# Side-chain edits in a minibinder for a Spirosoma HPt domain

The target is an HPt domain-containing protein from Spirosoma.

Target sequence: MTNVARELRVTGAGGGDPTERYQLLDIQFLTELYGDDKEYAACMLETFVDSVLPEFAVIHEQIQAQRWADVHPAIHKLRPTVLMVGLTHLEASLILLESLLFKQDQADRINAIWQDFYTTLQSQHPLLEAEWQRYLTTPNL

Starting binder: MSARELFKKYFPDGDFLGWFVFSSFVRRPGITEEQADAFLEKLKPLLSKRKYKNLKKLKKEALKQ

Computed backbone of the complex, before any changes:
């Protein structure tokens, strides 16, 4: 957290290049959803961190325990929140997981897809956080 | 009335997505009803018809208090 705040003060004298592409965030979708209201986007991102990320850790435990009946409703309830913070490519993984959870003998595919999703969310968190800060501090064109 | 009490009035059995959207409203100081309505219209395709209607009512009551 402090490195991101210091980086913004040091590099944020005019913000980042507004035409620079983002690796994780769907900026077109975020701009369509929030428009110029970056303050509201910040509130949604804060709520995601506070309330949604802990739920993914719970789902991880449920998948490790093969509690499929608990996993499906948990993924279903969280799926739209992933879109609302600009992670449109990750939502596709959750849609696929929901479809597999209704089928028999899919545990290996479910584990593989979930592990990729969860590892991406965890290992890419510093980049995701930097991209969120960049989006929130960069005016839309 | 507290934000949680107001939320329970419209979502008595709870609803994670409803709470996620509503708590984001209450975190945004100075949000106008026009801003909140515009945002809910953008969210409408992501919400069930019932959740959308209840969130509209909840938003309206929260901004008048």
């Amino acid at each position: 957290m402090t490195n991101v705040a210091r980086e913004l003060r040091v590099t944020g004298a005019g913000g980042g290049d507004p035409t620079e592409r983002y690796q994780l965030l769907d900026i077109q979708f975020l701009t369509e959803l929030y428009g110029d209201d970056k303050e509201y986007a910040a509130c949604m991102l804060e709520t995601f961190v506070d309330s949604v990320l802990p739920e993914f850790a719970v789902i991880h435990e449920q998948i490790q325990a093969q509690r499929w009946a608990d996993v499906h409703p948990a993924i279903h309830k969280l799926r739209p929140t992933v879109l609302m913070v600009g992670l449109t490519h990750l939502e596709a993984s959750l849609i696929l997981l929901e479809s597999l959870l209704f089928k028999q003998d899919q545990a290996d595919r479910i584990n593989a897809i979930w592990q990729d999703f969860y590892t991406t969310l965890q290992s890419q968190h510093p980049l995701l956080e930097a991209e969120w800060q960049r989006y929130l501090t960069t005016p839309n064109l | 009335m507290s934000a949680r009490e107001l939320f329970k009035k419209y979502f008595p059995d709870g609803d994670f997505l409803g709470w996620f959207v509503f708590s984001s409203f209450v975190r945004r100081p100075g949000i106008t009803e026009e801003q909140a309505d515009a945002f809910l219209e953008k969210l409408k395709p992501l919400l069930s018809k019932r959740k959308y209607k209840n969130l509209k009512k909840l938003k309206k009551e929260a901004l008048k208090q």

All structures and effects below are predictions, not measurements, and real binding may differ.

1. Changing binder Phe16 to Leu, Phe25 to His, Pro29 to Ser and Lys42 to Val ranks worse than the starting design, the first baseline. The variant cannot be placed reliably. Phe16 lies against target Ser51, Val52, Glu55, Lys77 and Leu78, a patch that leucine may fill less well.

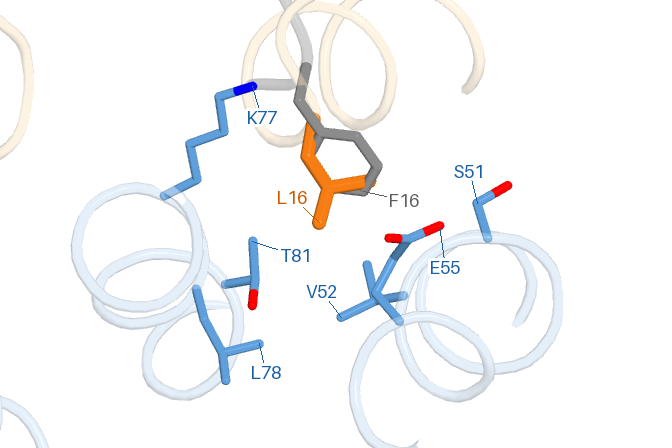
Phe16 to Leu near target Val52, Lys77 and Leu78, with the old side chain gray, the new one orange and target residues blue. Throughout, dashed lines are the polar contacts of just the one model drawn; the text goes by what most predictions agree on, which may be fewer bonds.

2. Leu17 to Lys with Lys42 to Ile is disfavored by the calculation, and its binding mode is uncertain. Leu17, in the binder's second helix, covers target Pro80 and Met84, nonpolar neighbors that offer little to a charged amine.

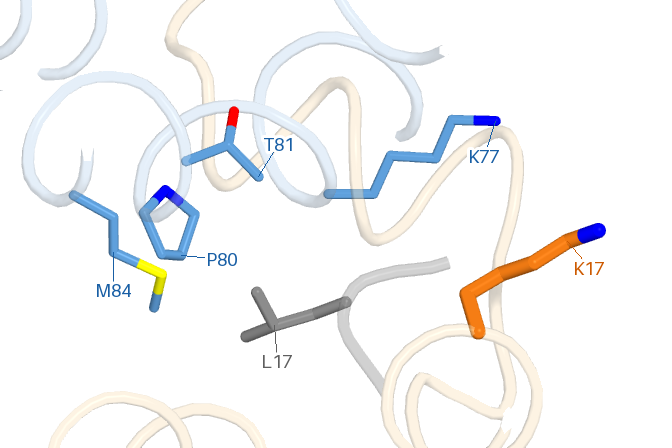
Leu17 to Lys, overlaid on the baseline pose, near target Pro80 and Met84.

3. Ser24 to Ala with Phe39 to His comes out far ahead in the prediction and becomes the baseline. Ala24 gives up a hydrogen bond to target Thr47 but nestles against Tyr40, Cys43 and Met44. His39, in the third helix, leaves target Leu33 and Met44, keeps Tyr34 and Tyr40, and hydrogen-bonds to Asp37. Closer nonpolar fit and the new polar partner could both contribute.

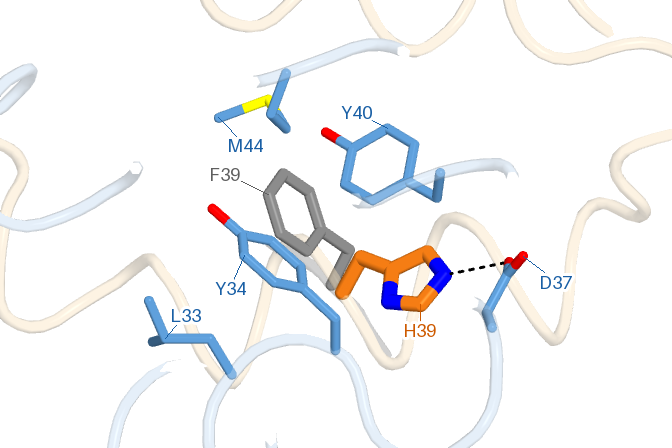
Phe39 to His among target Tyr34, Asp37 and Tyr40.

4. With Phe20 to Leu and Leu46 to Pro, the design ranks far worse and has no dependable placement. Phe20 fills a largely nonpolar site formed by target Met44, Thr47, Phe48, Val52, Thr81 and Met84. Leucine may underfill it, while proline could distort the binder's third helix.

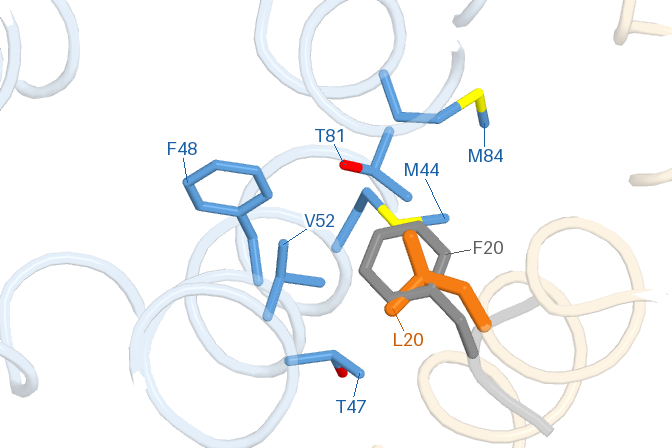
Phe20 to Leu beside target Met44, Phe48 and Met84.

5. Phe16 to Tyr plus Leu17 to Lys is expected to reduce affinity sharply. No clear pose emerges, but both edits bring polar groups toward nonpolar target residues, including Leu78 and Met84, where shedding water would be costly.

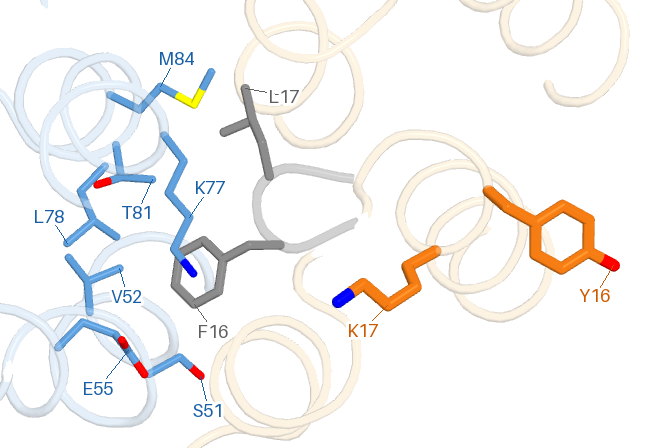
Phe16 to Tyr and Leu17 to Lys, overlaid on the baseline pose, near target Leu78 and Met84.

6. The variant combining Phe16 to His, Leu17 to Lys, Phe20 to Tyr and Lys42 to Leu is far inferior by the score. Its position is unresolved. Three hydrophobic residues on one face of the second helix become more polar, plausibly undermining their shared contact surface.

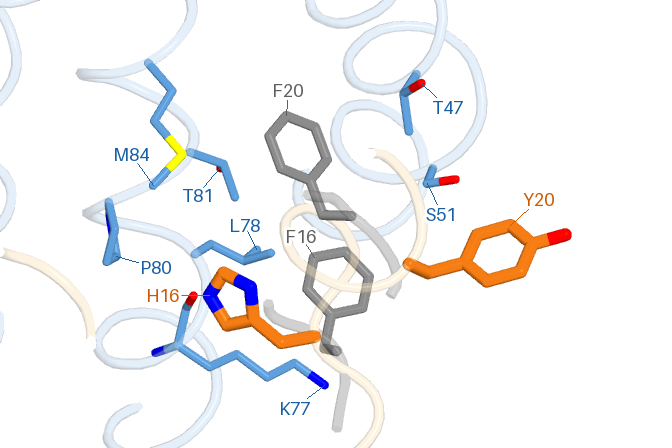
Phe20 to Tyr and Phe16 to His, overlaid on the baseline pose, near target Thr47, Leu78 and Thr81.

7. His39 to Asn and Leu47 to Ala together fall far behind in the prediction, without a trustworthy pose. The shorter asparagine may not reproduce histidine's contacts with target Tyr34, Asp37 and Tyr40. Binder Leu47 only grazes target Met84, though it could matter to the fold.

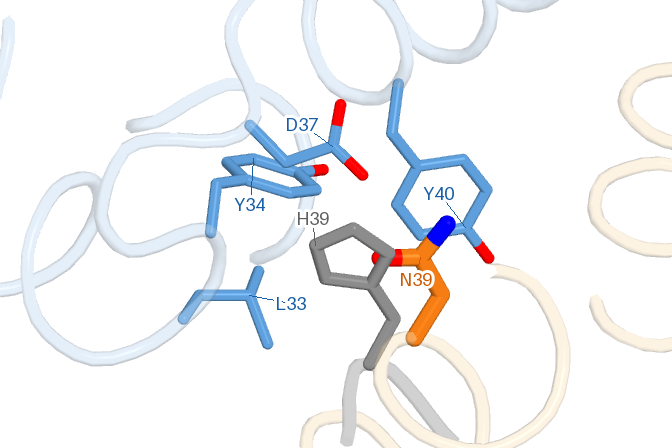
His39 to Asn near target Tyr34, Asp37 and Tyr40.

8. The calculation strongly disfavors Phe20 to Val with Val21 to Gln, leaving the complex ill defined. Valine is much smaller than the ring it replaces and suits helices poorly, and glutamine puts an amide where binder Val21 meets target Met84.

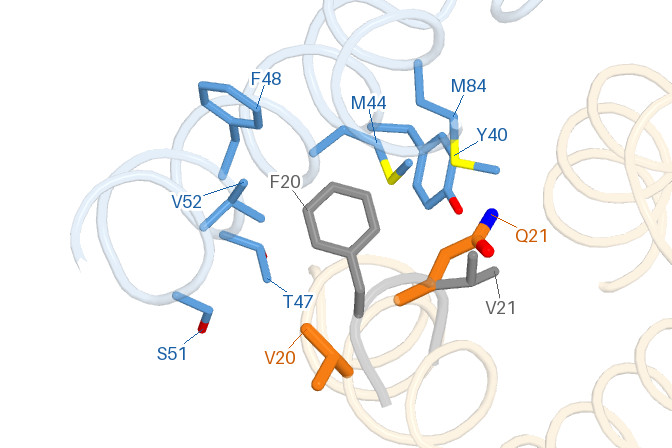
Phe20 to Val and Val21 to Gln, overlaid on the baseline pose, near target Met44, Phe48 and Met84.

9. Arg27 to Pro with Leu43 to Ile ranks much worse and yields no credible pose. Arg27 forms salt bridges with target Glu46 and Asp50 and a hydrogen bond with Thr47. Proline can supply none of these and may disturb the end of the second helix.

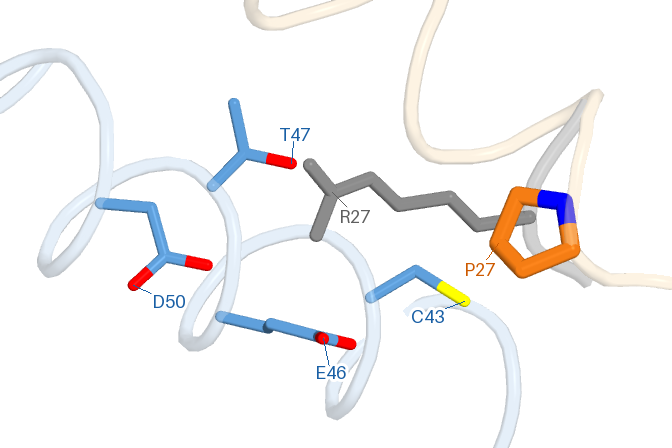
Arg27 to Pro facing target Glu46, Thr47 and Asp50.

10. For Ala24 to Ser with His39 to Glu, a large drop in affinity is predicted, and placement is uncertain. Serine restores a hydroxyl beside target Met44, while glutamate probably faces repulsion from target Asp37, the histidine's hydrogen-bond partner.

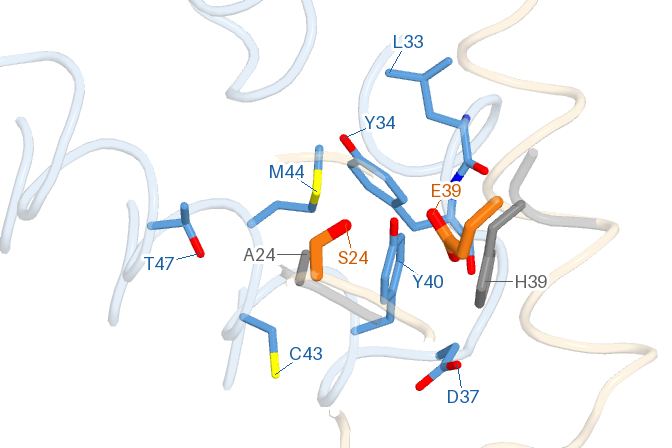
Ala24 to Ser and His39 to Glu, overlaid on the baseline pose, near target Asp37, Tyr40 and Met44.

11. Leu17 to Tyr, Ala24 to Val, Gln35 to Lys and Lys42 to Tyr come out far behind. Branched valine may crowd the space that Ala24 occupies against target Tyr40, Cys43 and Met44, but with no reliable pose the cause stays open.

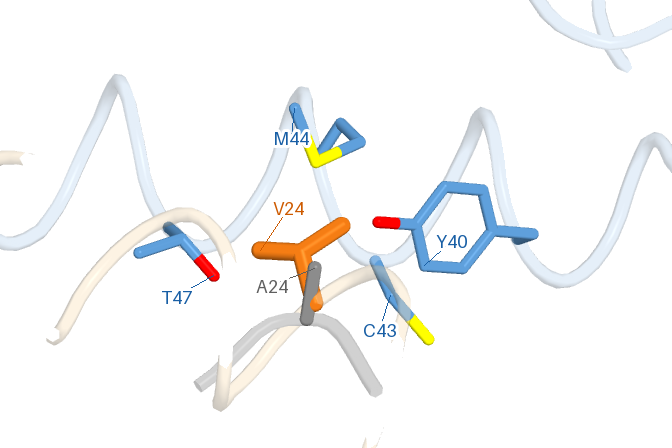
Ala24 to Val, overlaid on the baseline pose, beside target Tyr40, Cys43 and Met44.

12. Val21 to Met with Arg27 to Ser is markedly inferior by the score. Met21 keeps the contact with target Met84, but Ser27 reaches only target Cys43. Losing the salt bridges to target Glu46 and Asp50 and the hydrogen bond to Thr47 is the likeliest explanation.

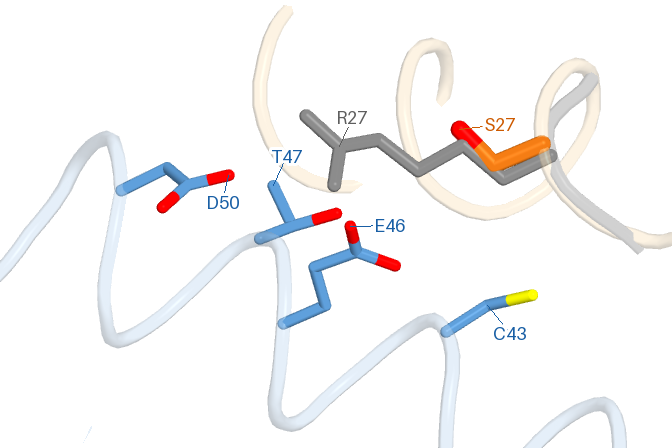
Arg27 to Ser near target Cys43, Glu46 and Asp50.

13. Pairing Arg28 to Lys with His39 to Asn ranks far worse, with no settled binding mode. From a binder loop, Arg28 bridges target Asp37 and Glu39. Lysine keeps the charge but lacks the broad guanidinium group, although Asn39, shared with variant 7, could equally be responsible.

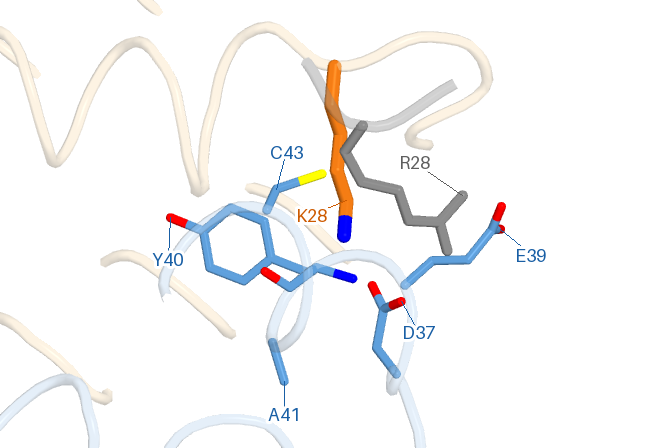
Arg28 to Lys, overlaid on the baseline pose, near target Asp37, Glu39 and Tyr40.

14. Phe16 to Leu with Arg27 to Leu is heavily disfavored by the calculation, which cannot position it with confidence. The second helix loses an aromatic ring near target Leu78 and the charge that pairs with target Glu46 and Asp50. Either loss could loosen its hold.

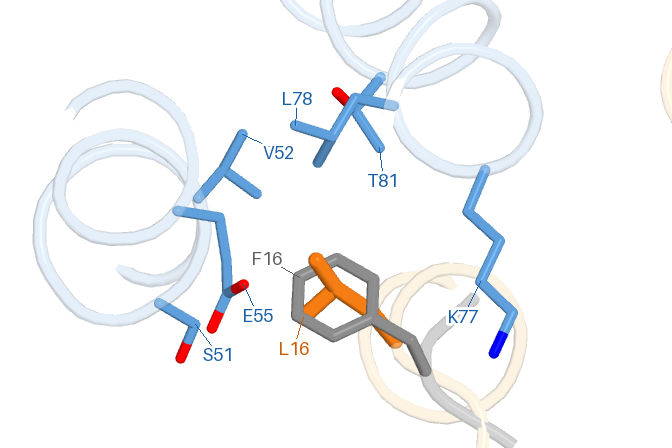
Phe16 to Leu near target Val52, Lys77 and Leu78.

15. His39 to Met with Leu46 to Ile finishes far behind in the prediction. Met39 retains the same target neighbors but loses the hydrogen bond to Asp37, and Ile46 keeps target Met84 but loses Leu83. Small gains elsewhere apparently do not compensate.

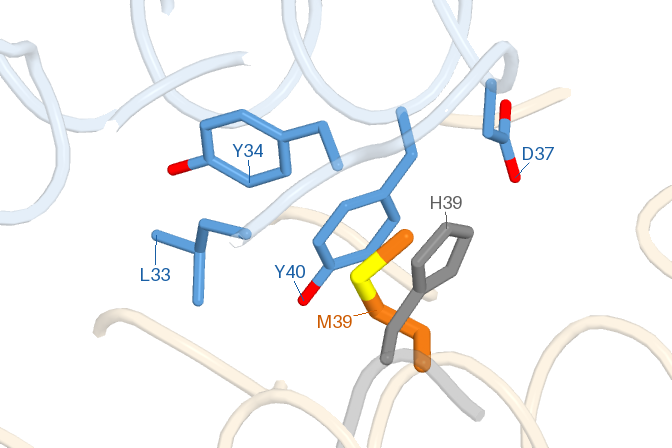
His39 to Met among target Tyr34, Asp37 and Tyr40.

16. His39 to Gln with Lys42 to Arg ranks better, and both edits enter the baseline. Gln39 trades the bond to target Asp37 for one to the backbone of Leu33, staying against Tyr34 and Tyr40. Where Lys42 simply touched target Leu33, Arg42 hydrogen-bonds to the backbone of Leu33 and Tyr34. These long donors seem well suited to capping the end of a target helix.

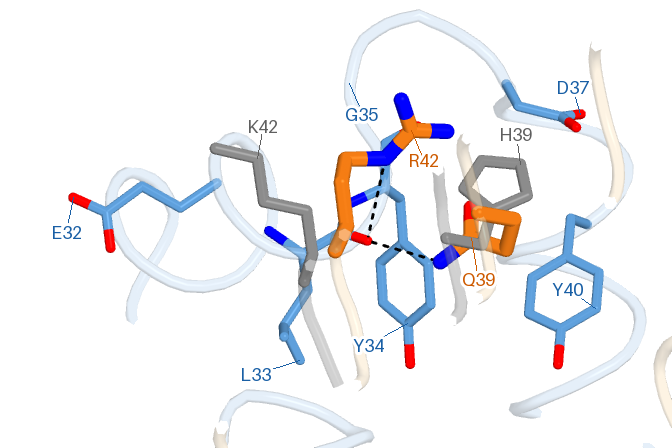
His39 to Gln and Lys42 to Arg near target Leu33, Tyr34 and Gly35.

17. Phe20 to Tyr with Leu47 to Trp is expected to reduce affinity. Tyr20 gains a hydrogen bond to the backbone of target Met44 but loses Val52, and Trp47 makes no lasting contact. Binder Arg42 also loses its bond to target Leu33. Accommodating the hydroxyl may cost more than its bond returns.

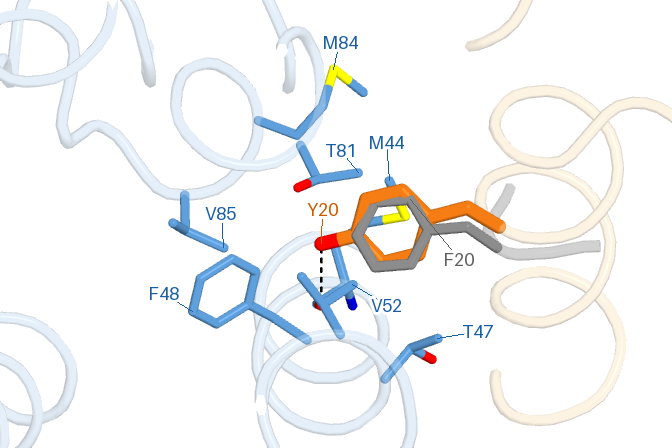
Phe20 to Tyr among target Met44, Phe48 and Val52.

18. Arg4 to Glu, Gly18 to Ala, Leu46 to Phe and Lys59 to Met are favored by the calculation and carried forward. Leu46 touched target Phe29, Leu33 and Met84; the larger ring adds Pro80 and Leu83. Binder Trp19 also gains target Thr47 and Ser51. Fuller hydrophobic coverage is a plausible cause, though the other edits, which make no steady target contact, may help the fold, particularly helix-favoring Ala18.

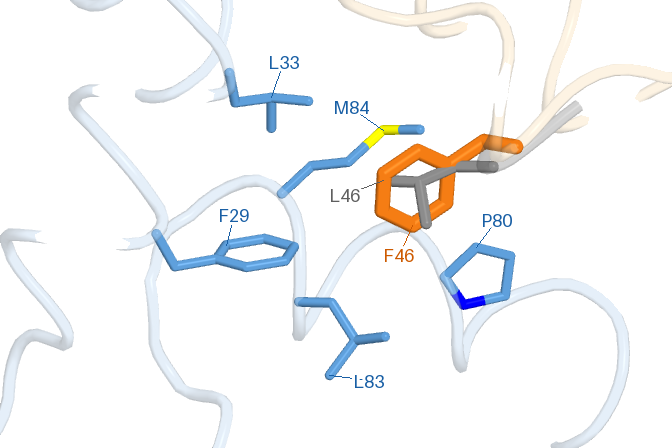
Leu46 to Phe among target Phe29, Leu33, Pro80, Leu83 and Met84.

19. Arg42 to Glu with Phe46 to Met is far inferior by the score. Glutamate cannot donate arginine's hydrogen bonds and only brushes target Leu33 and Glu32, whose charge may repel it. Met46 keeps most of the ring's neighbors but loses target Leu33, so both edits probably weaken the hold there.

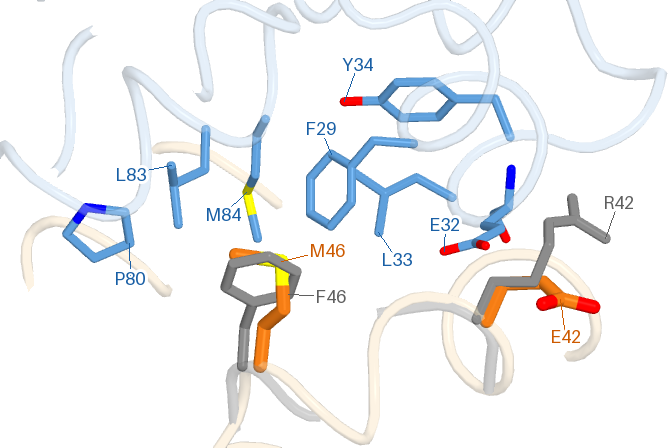
Phe46 to Met and Arg42 to Glu near target Phe29, Glu32 and Leu33.

The best design is variant 18, which ranks far better than the start and has a confidently predicted interface. It carries Arg4 to Glu, Gly18 to Ala, Ser24 to Ala, Phe39 to Gln, Lys42 to Arg, Leu46 to Phe and Lys59 to Met.

Final binder: MSAEELFKKYFPDGDFLAWFVFSAFVRRPGITEEQADAQLERLKPFLSKRKYKNLKKLMKEALKQ

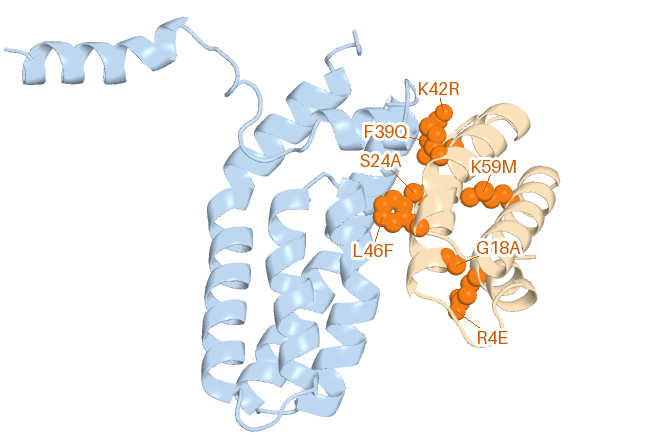
The final complex, with the target pale blue, the binder pale orange and side chains that differ from the start as orange spheres.

No edit was tested alone, so preferences at individual positions are inferences. The predictions favor a hydrophobic center made of binder Phe16, Leu17, Phe20 and Phe46, covering the target surface around Met44, Val52, Leu78, Pro80 and Met84, with a small Ala24 against target Tyr40 and Cys43. Around this center they favor binder Arg27 and Arg28 opposite the target's acidic Glu46, Asp50, Asp37 and Glu39, and long hydrogen-bond donors, binder Gln39 and Arg42, at the backbone of target Leu33 and Tyr34.

The predictions count against variants that shrink the central rings, add polar groups among them, remove the arginines or put proline in the contacting helices. They also argue for avoiding glutamate at binder positions 39 and 42, beside acidic residues of the target.